The binder covered a stretch of beta strands and adjoining loops on its target, an outer membrane protein beta-barrel domain-containing protein. This surface combined a hydrophobic patch, a group of small glycine and alanine residues, and several acidic loop side chains.

Target sequence: MKKVFLIALCLFALNQAKAQVGLSFLHSEAVSSFGISTNPEKRIWGEGRIDMDVSEFSPEIMGFYNFIRKEDFNLFGGLGYRFKLAEGPVIPAVGFTVKPFEKMRNFAFHAEGAYVSGAVDGDDFLKGAIGFRYFIKKSK

Starting binder, a helical minibinder of 74 residues: DKREELKYYLKLYKRGHKIDIRIATSLTKILIDLIEREGPESKYTKTAFLLTILGIYEVVASYFVIKMLERKLN

Predicted complex (target, then binder):
Amino acid sequence: MKKVFLIALCLFALNQAKAQVGLSFLHSEAVSSFGISTNPEKRIWGEGRIDMDVSEFSPEIMGFYNFIRKEDFNLFGGLGYRFKLAEGPVIPAVGFTVKPFEKMRNFAFHAEGAYVSGAVDGDDFLKGAIGFRYFIKKSK
Amino acid sequence: DKREELKYYLKLYKRGHKIDIRIATSLTKILIDLIEREGPESKYTKTAFLLTILGIYEVVASYFVIKMLERKLN
């Protein structure tokens, strides 16, 4: 069940990112994560993340909607789901991306706050992520 | 075992909390420096301010998860 859903999301994300893909490195409350995303400048975009500082495979899937899209700043909302470590739905997420360097338009800082339902032994908790992302465009 | 799993989570969140504090402290120092050098209205200062707010949020979030886990283990 969950494995089939993950495979379907991976195939969909690969389809969306044929020519363009984003990378992220984020720190959350317990762990750092590495992520692969679709184009974060689009109205709707998504990201798959894996926790890096643990032995257990703990993916997180997020879908985002950019409410505000500006040249160097996007404000987004989103939802998602965590698997394994602190497992549960991530609802809601609110955050922003900001491009601080005019000469490096592919680089952005990313920050988000979220709420995870029923994640640890049935309890809810606040979650955040802060870090950076880099968007790789296909040459030509 | 459930109890050993909770102890493992507590260890992870305590480690993460130290990192959260370092990140929030570094962002605060960067924010103060940007205010002095470029003023409060610079876009770099505004960026650092927003990042600092969410950095502090992470510290608060990890603290509450740690306290929740400690209650479950006691």
């Amino acid at each position: 069940m969950k494995k089939v859903f993950l495979i379907a999301l991976c195939l969909f994300a690969l389809n969306q990112a044929k020519a363009q893909v984003g990378l992220s490195f984020l720190h959350s409350e317990a762990v750092s994560s590495f992520g692969i995303s679709t184009n974060p400048e689009k109205r709707i975009w998504g990201e798959g993340r894996i926790d890096m500082d643990v032995s257990e495979f703990s993916p997180e899937i997020m879908g985002f909607y950019n409410f505000i899209r500006k040249e160097d700043f996007n404000l987004f909302g989103g939802l998602g789901y965590r698997f394994k470590l602190a497992e549960g739905p991530v609802i809601p997420a609110v955050g922003f991306t900001v491009k601080p360097f005019e000469k490096m338009r592919n680089f952005a800082f990313h920050a988000e706050g979220a709420y995870v339902s029923g994640a640890v032994d049935g309890d809810d908790f606040l979650k955040g992520a802060i870090g950076f992302r880099y968007f790789i465009k296909k040459s030509k | 075992d459930k109890r050993e799993e909770l102890k493992y989570y507590l260890k992870l969140y305590k480690r993460g909390h130290k990192i959260d504090i370092r990140i929030a402290t570094s962002l605060t120092k960067i924010l103060i420096d940007l205010i002095e050098r470029e003023g409060p209205e610079s876009k770099y200062t505004k960026t650092a301010f927003l990042l600092t707010i969410l950095g502090i949020y992470e510290v608060v979030a990890s603290y509450f998860v740690i306290k929740m886990l400690e209650r479950k283990l006691n």

Nothing was tested at the bench; all structures and changes in binding were computed.

## Design 1: positions 58 and 61

In the binder's second helix, the mutations were glutamate 58 to tyrosine and alanine 61 to asparagine. Glu58 had hydrogen-bonded to the backbone of target Ala129, close to target Glu29, while Ala61 touched target Glu29 and Leu126. Compared with the starting binder, the pair produced far looser predicted binding. No reliable bound arrangement emerged, perhaps because the larger side chains lacked room. The starting binder remained the parent sequence, the one from which new designs were made.

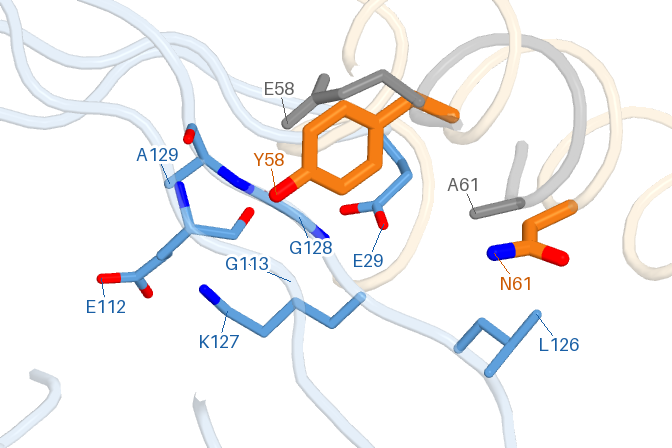
Glutamate 58 to tyrosine and alanine 61 to asparagine, overlaid on the parent pose near target Glu29 and Leu126, with old side chains gray, new ones orange and target residues blue. Each close-up shows one of several predicted models, with close polar atoms joined by dashes; a bond that most other predictions lack is treated as absent in the text.

## Design 2: positions 43 and 61

This design changed lysine 43 to arginine and alanine 61 to phenylalanine. Lys43 had formed salt bridges with target Asp72 and Glu102. The variant behaved as a severely compromised binder in the model and was dropped. Since arginine kept the charge, the likelier culprit was a ring crowding target Glu29 and Leu126.

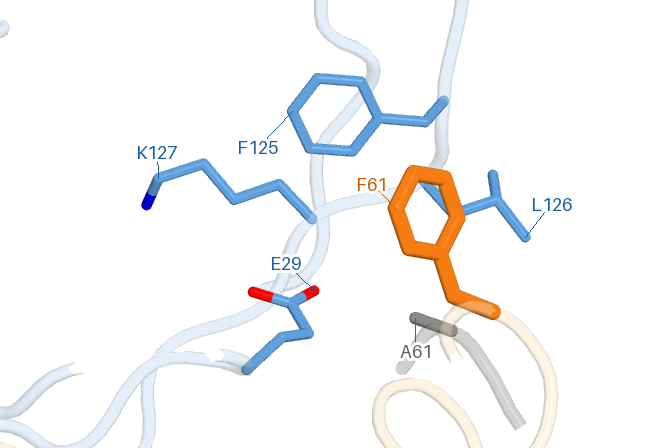
Alanine 61 to phenylalanine, overlaid on the parent pose near target Glu29 and Leu126.

## Design 3: positions 27 and 61

Leucine 27 to glutamine accompanied alanine 61 to tryptophan. Leu27 had only grazed target Ile130. Carrying both, the binder formed a far weaker predicted interaction than the parent sequence. Three larger replacements for Ala61 had now fared badly, suggesting a tight space, although none was tried alone.

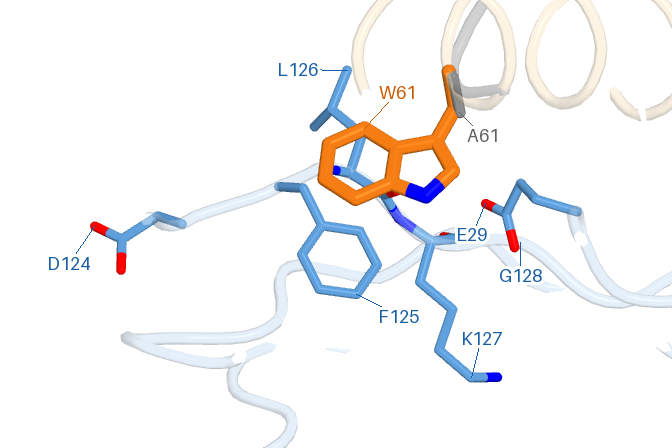
Alanine 61 to tryptophan, overlaid on the parent pose near target Glu29 and Phe125.

## Design 4: positions 6 and 8

The first helix received leucine 6 to aspartate and tyrosine 8 to threonine. Leu6 had brushed target Val120, and Tyr8 target Val54 and Ser55. Their effect on computed binding was to reduce it sharply, so the parent sequence stood. Such light contacts did not explain the loss.

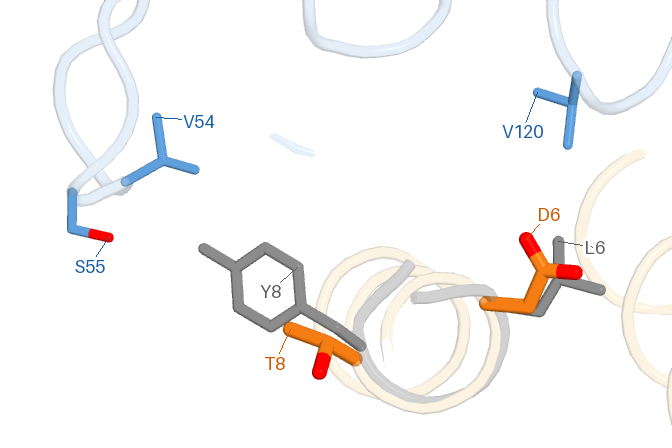
Leucine 6 to aspartate and tyrosine 8 to threonine, overlaid on the parent pose near target Val54 and Val120.

## Design 5: positions 37 and 54

Arginine 37 to glutamate came with leucine 54 to valine. Arg37 had no lasting target contact, whereas Leu54 lay against target Phe96, Ala111 and Glu112. With this pair, predicted binding got better, and both mutations entered the parent sequence.

Val54 kept target Phe96 and Ala111 and exchanged Glu112 for Ile130, while Glu37 stayed off the interface. Binder Leu6, Arg15 and Lys43 also gained contacts. The shorter valine may have let the helix settle onto the hydrophobic patch, though neither mutation was isolated.

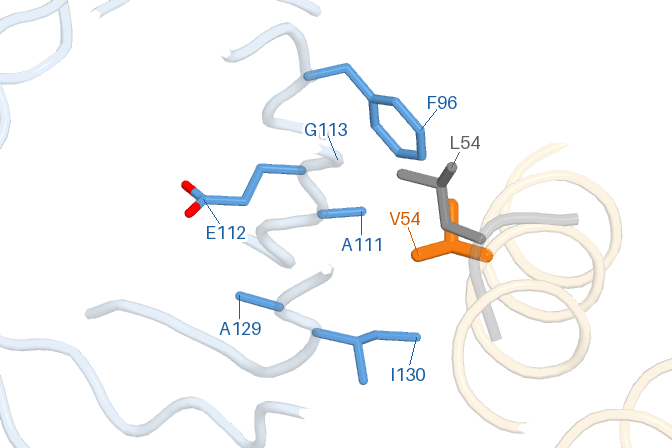
Leucine 54 to valine beside target Phe96, Ala111 and Ile130.

## Design 6: positions 23 and 50

The mutations were isoleucine 23 to alanine and leucine 50 to phenylalanine. Ile23 had touched target His27 and Ile130, and Leu50 target Phe96. Against the new parent sequence, they produced much looser modelled binding and were discarded. The binder could not be placed with confidence; alanine may have left a gap, or phenylalanine may have been too bulky.

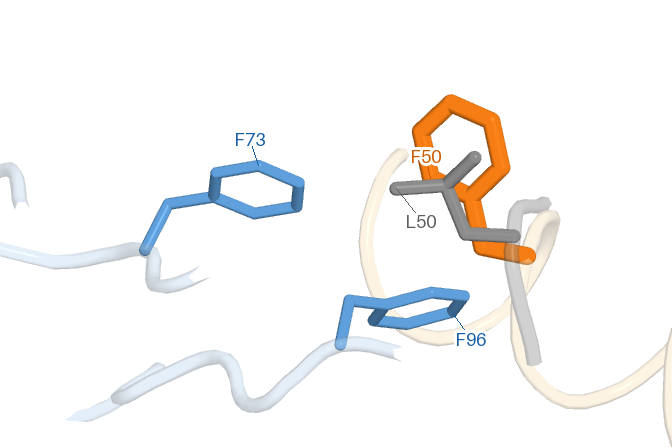
Leucine 50 to phenylalanine beside target Phe73 and Phe96.

## Design 7: positions 35 and 58

This design changed isoleucine 35 to leucine and glutamate 58 to glutamine. Ile35 lay off the interface; Glu58 hydrogen-bonded to the backbone of target Ala129 and Ile130, near target Glu29. The variant behaved as an improved binder in the prediction and became the parent sequence.

Gln58 hydrogen-bonded to target Glu29 and to the backbone of target His27 and Gly128. A neutral amide of similar size plausibly turned repulsion between two acids into a favorable contact. Leu35 made no steady target contact, but its contribution could not be excluded.

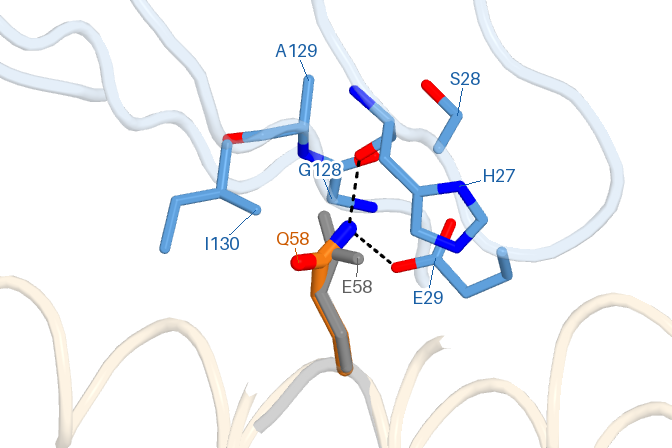
Glutamate 58 to glutamine beside target His27, Glu29 and Gly128.

## Design 8: positions 69 and 72

Leucine 69 to valine was paired with lysine 72 to histidine. Leu69 had skimmed target Val120, and Lys72 formed salt bridges with target Asp121 and Asp123. Carrying these mutations, the binder was expected to interact far more weakly than the parent sequence. Histidine, shorter and mostly uncharged, probably could not sustain those bridges.

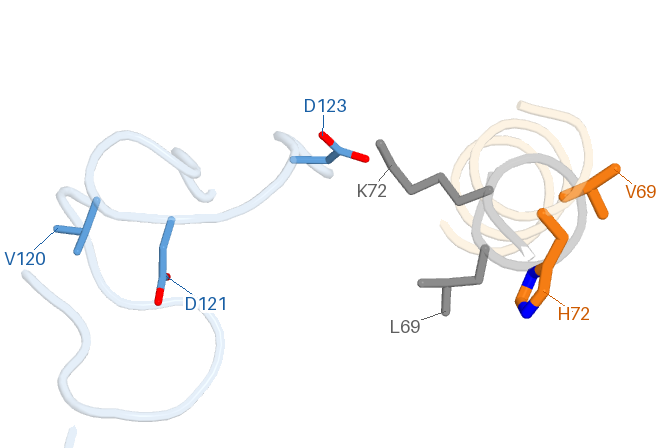
Leucine 69 to valine and lysine 72 to histidine beside target Val120, Asp121 and Asp123.

## Design 9: positions 23 and 57

Next came isoleucine 23 to lysine and tyrosine 57 to phenylalanine. Ile23 had rested on target His27 and Ile130. Tyr57 lay over target Gly113 and Gly128 and hydrogen-bonded to the backbone of target Ala114 and Lys127. What the variant did to predicted binding was greatly reduce it. Either a charge in a nonpolar contact or the missing hydroxyl could have been responsible.

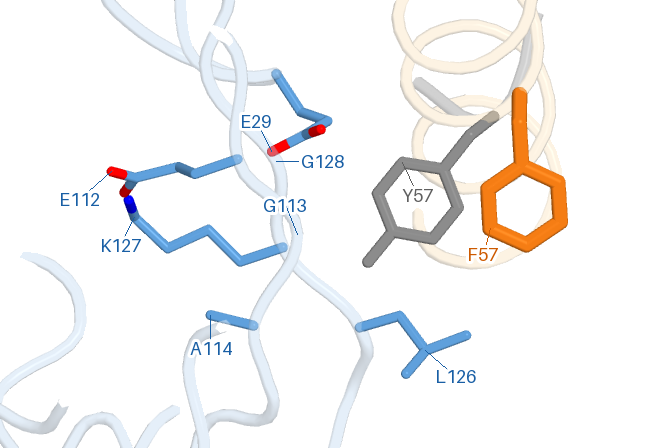
Tyrosine 57 to phenylalanine, overlaid on the parent pose near target Ala114 and Lys127.

## Design 10: positions 44 and 57

On the same parent sequence, tyrosine 44 to phenylalanine joined tyrosine 57 to phenylalanine. Tyr44 had leaned on target Pro100 and Phe101. Here, computed binding got much worse, with no dependable placement. Both rings remained, which pointed to at least one hydroxyl mattering.

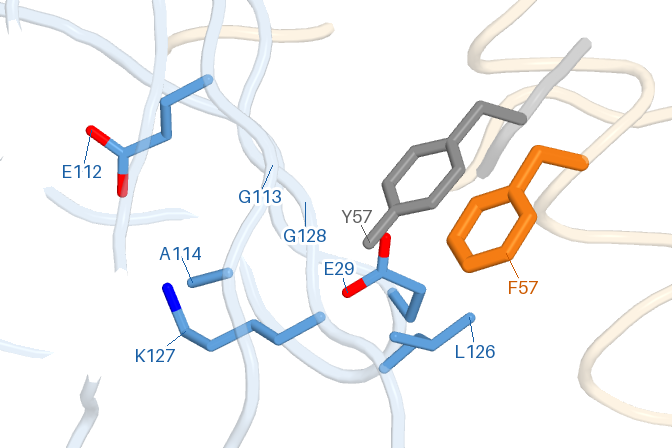
Tyrosine 57 to phenylalanine, overlaid on the parent pose near target Gly113 and Gly128.

## Design 11: positions 23 and 44

Isoleucine 23 to lysine and tyrosine 44 to phenylalanine altered the residues touching target His27 and Pro100, respectively. Together they produced far looser predicted binding than the parent sequence. Tyr57 was intact, so its mutation could not safely take all the blame for the previous two designs.

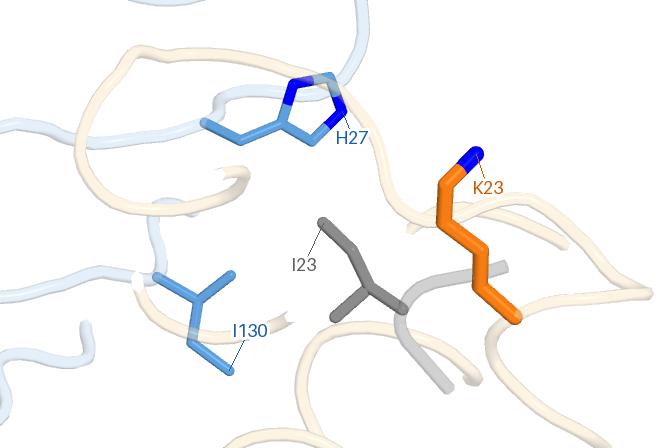
Isoleucine 23 to lysine, overlaid on the parent pose near target His27 and Ile130.

## Design 12: positions 16 and 65

The mutations were glycine 16 to serine and valine 65 to phenylalanine. Gly16 had lightly contacted target His27, Glu29 and Ala30, while Val65 met target Phe125. The variant was modelled as a badly compromised binder and set aside.

Ser16 added hydrogen bonds to target His27 and the neighboring backbone, and Phe65 reached target Val120. However, binder Arg15, Ile23 and Tyr57 lost packing against target Asp53, Ile130 and Gly113, respectively. The extra bulk may have bought local contacts by shifting the helices.

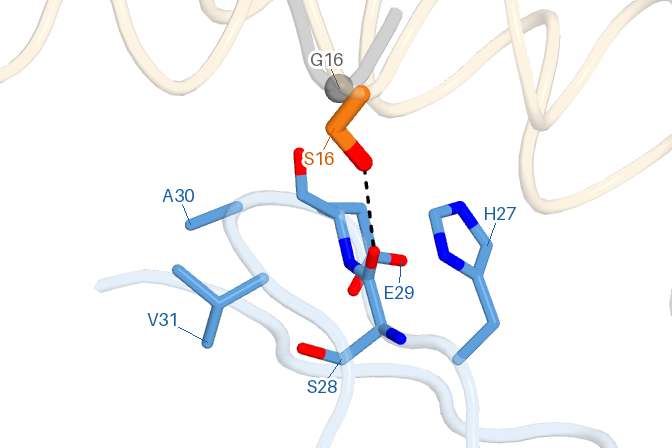
Glycine 16 to serine beside target His27, Ser28 and Glu29.

## Design 13: positions 12 and 69

Leucine 12 to valine accompanied leucine 69 to tryptophan. Leu12 had sat against target Val54, and Leu69 scarcely reached target Val120. With both, the binder formed a weaker predicted interaction than the parent sequence. Val12 kept its contact and Trp69 only grazed target Asp123. The cost may have arisen elsewhere: binder Tyr9 lost its hydrogen bond to the backbone of target Ala86, and Arg15 its salt bridge with target Asp53.

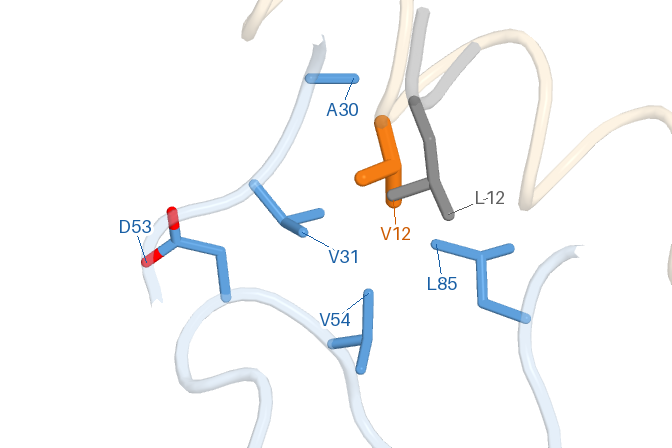
Leucine 12 to valine beside target Asp53, Val54 and Leu85.

## Design 14: positions 7 and 57

This design combined lysine 7 to glutamate with tyrosine 57 to phenylalanine. Unlike Tyr57, Lys7 had no persistent target contact. The effect on modelled binding was a steep reduction. This was the clearest hint that the hydrogen bonds from Tyr57 to the target backbone mattered, although the charge reversal could have contributed.

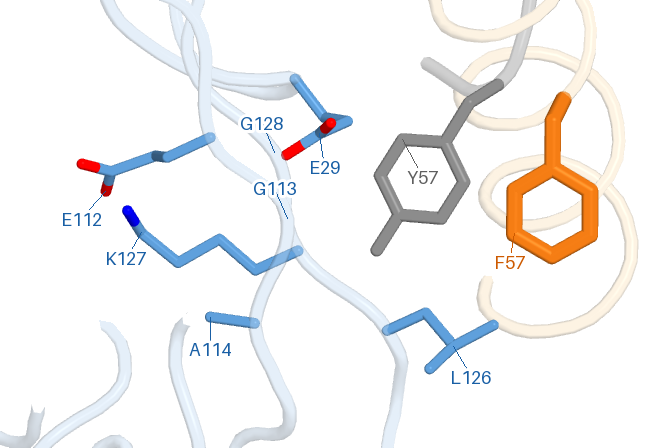
Tyrosine 57 to phenylalanine, overlaid on the parent pose near target Ala114 and Leu126.

## Design 15: positions 57 and 62

Tyrosine 57 to phenylalanine was paired with serine 62 to alanine. Ser62 had touched target Glu29. For this pair, predicted binding got far worse, leaving the parent sequence unchanged. Like every design with Phe57, it found no convincing pose, consistent with the hydroxyl anchoring the helix.

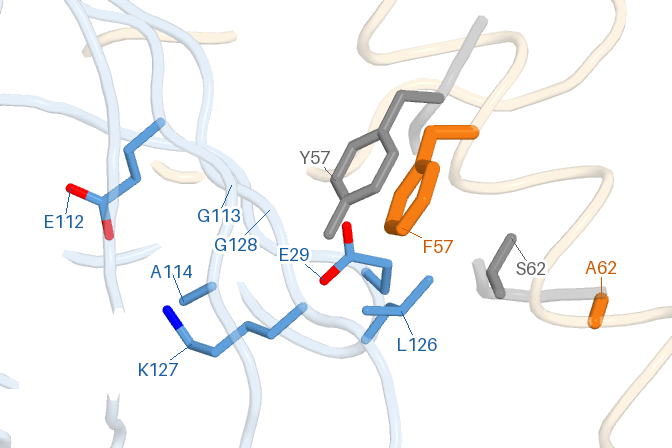
Tyrosine 57 to phenylalanine and serine 62 to alanine, overlaid on the parent pose near target Glu29 and Lys127.

## Design 16: positions 12 and 15

The mutations were leucine 12 to tryptophan and arginine 15 to histidine. Leu12 had touched target Val54; Arg15 formed a salt bridge with target Asp53 and hydrogen-bonded to the backbone there and at Ala30. The pair produced looser computed binding than the parent sequence and was not kept. Trp12 reached target Asp53 as well as Val54, but His15 held no steady contact, and binder Gln58 and Ala61 lost touch with target Glu29. The added packing apparently could not repay the lost polar interactions.

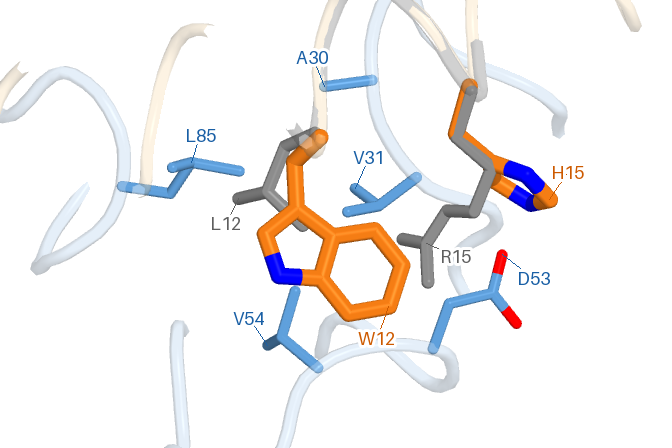
Leucine 12 to tryptophan and arginine 15 to histidine beside target Ala30, Asp53 and Val54.

## What the predictions favored

Design 7 was the best overall, with far better predicted binding than the start. It carried isoleucine 35 to leucine, arginine 37 to glutamate, leucine 54 to valine and glutamate 58 to glutamine.

Final sequence: DKREELKYYLKLYKRGHKIDIRIATSLTKILIDLLEEEGPESKYTKTAFLLTIVGIYQVVASYFVIKMLERKLN

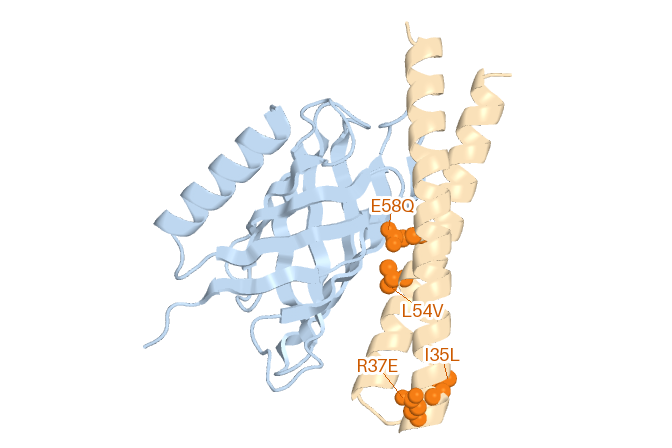
The final complex, with the target pale blue, the binder pale orange and side chains that differ from the start as orange spheres.

Because mutations came in pairs, preferences at single positions remained inferences. At the center of the binder's second helix, the predictions favored a compact hydrophobic residue at 54, a tyrosine at 57 to bond with the target backbone, a neutral amide at 58 beside target Glu29, and a small residue at 61. Around these, they favored aliphatic side chains at binder positions 23 and 50, against target Ile130 and Phe96, and long, positively charged ones at 15 and 72, facing the target's loop aspartates. They disfavored designs that removed the Tyr57 hydroxyl, replaced either of those charges with histidine, or added bulk where the helices already lay close to the target.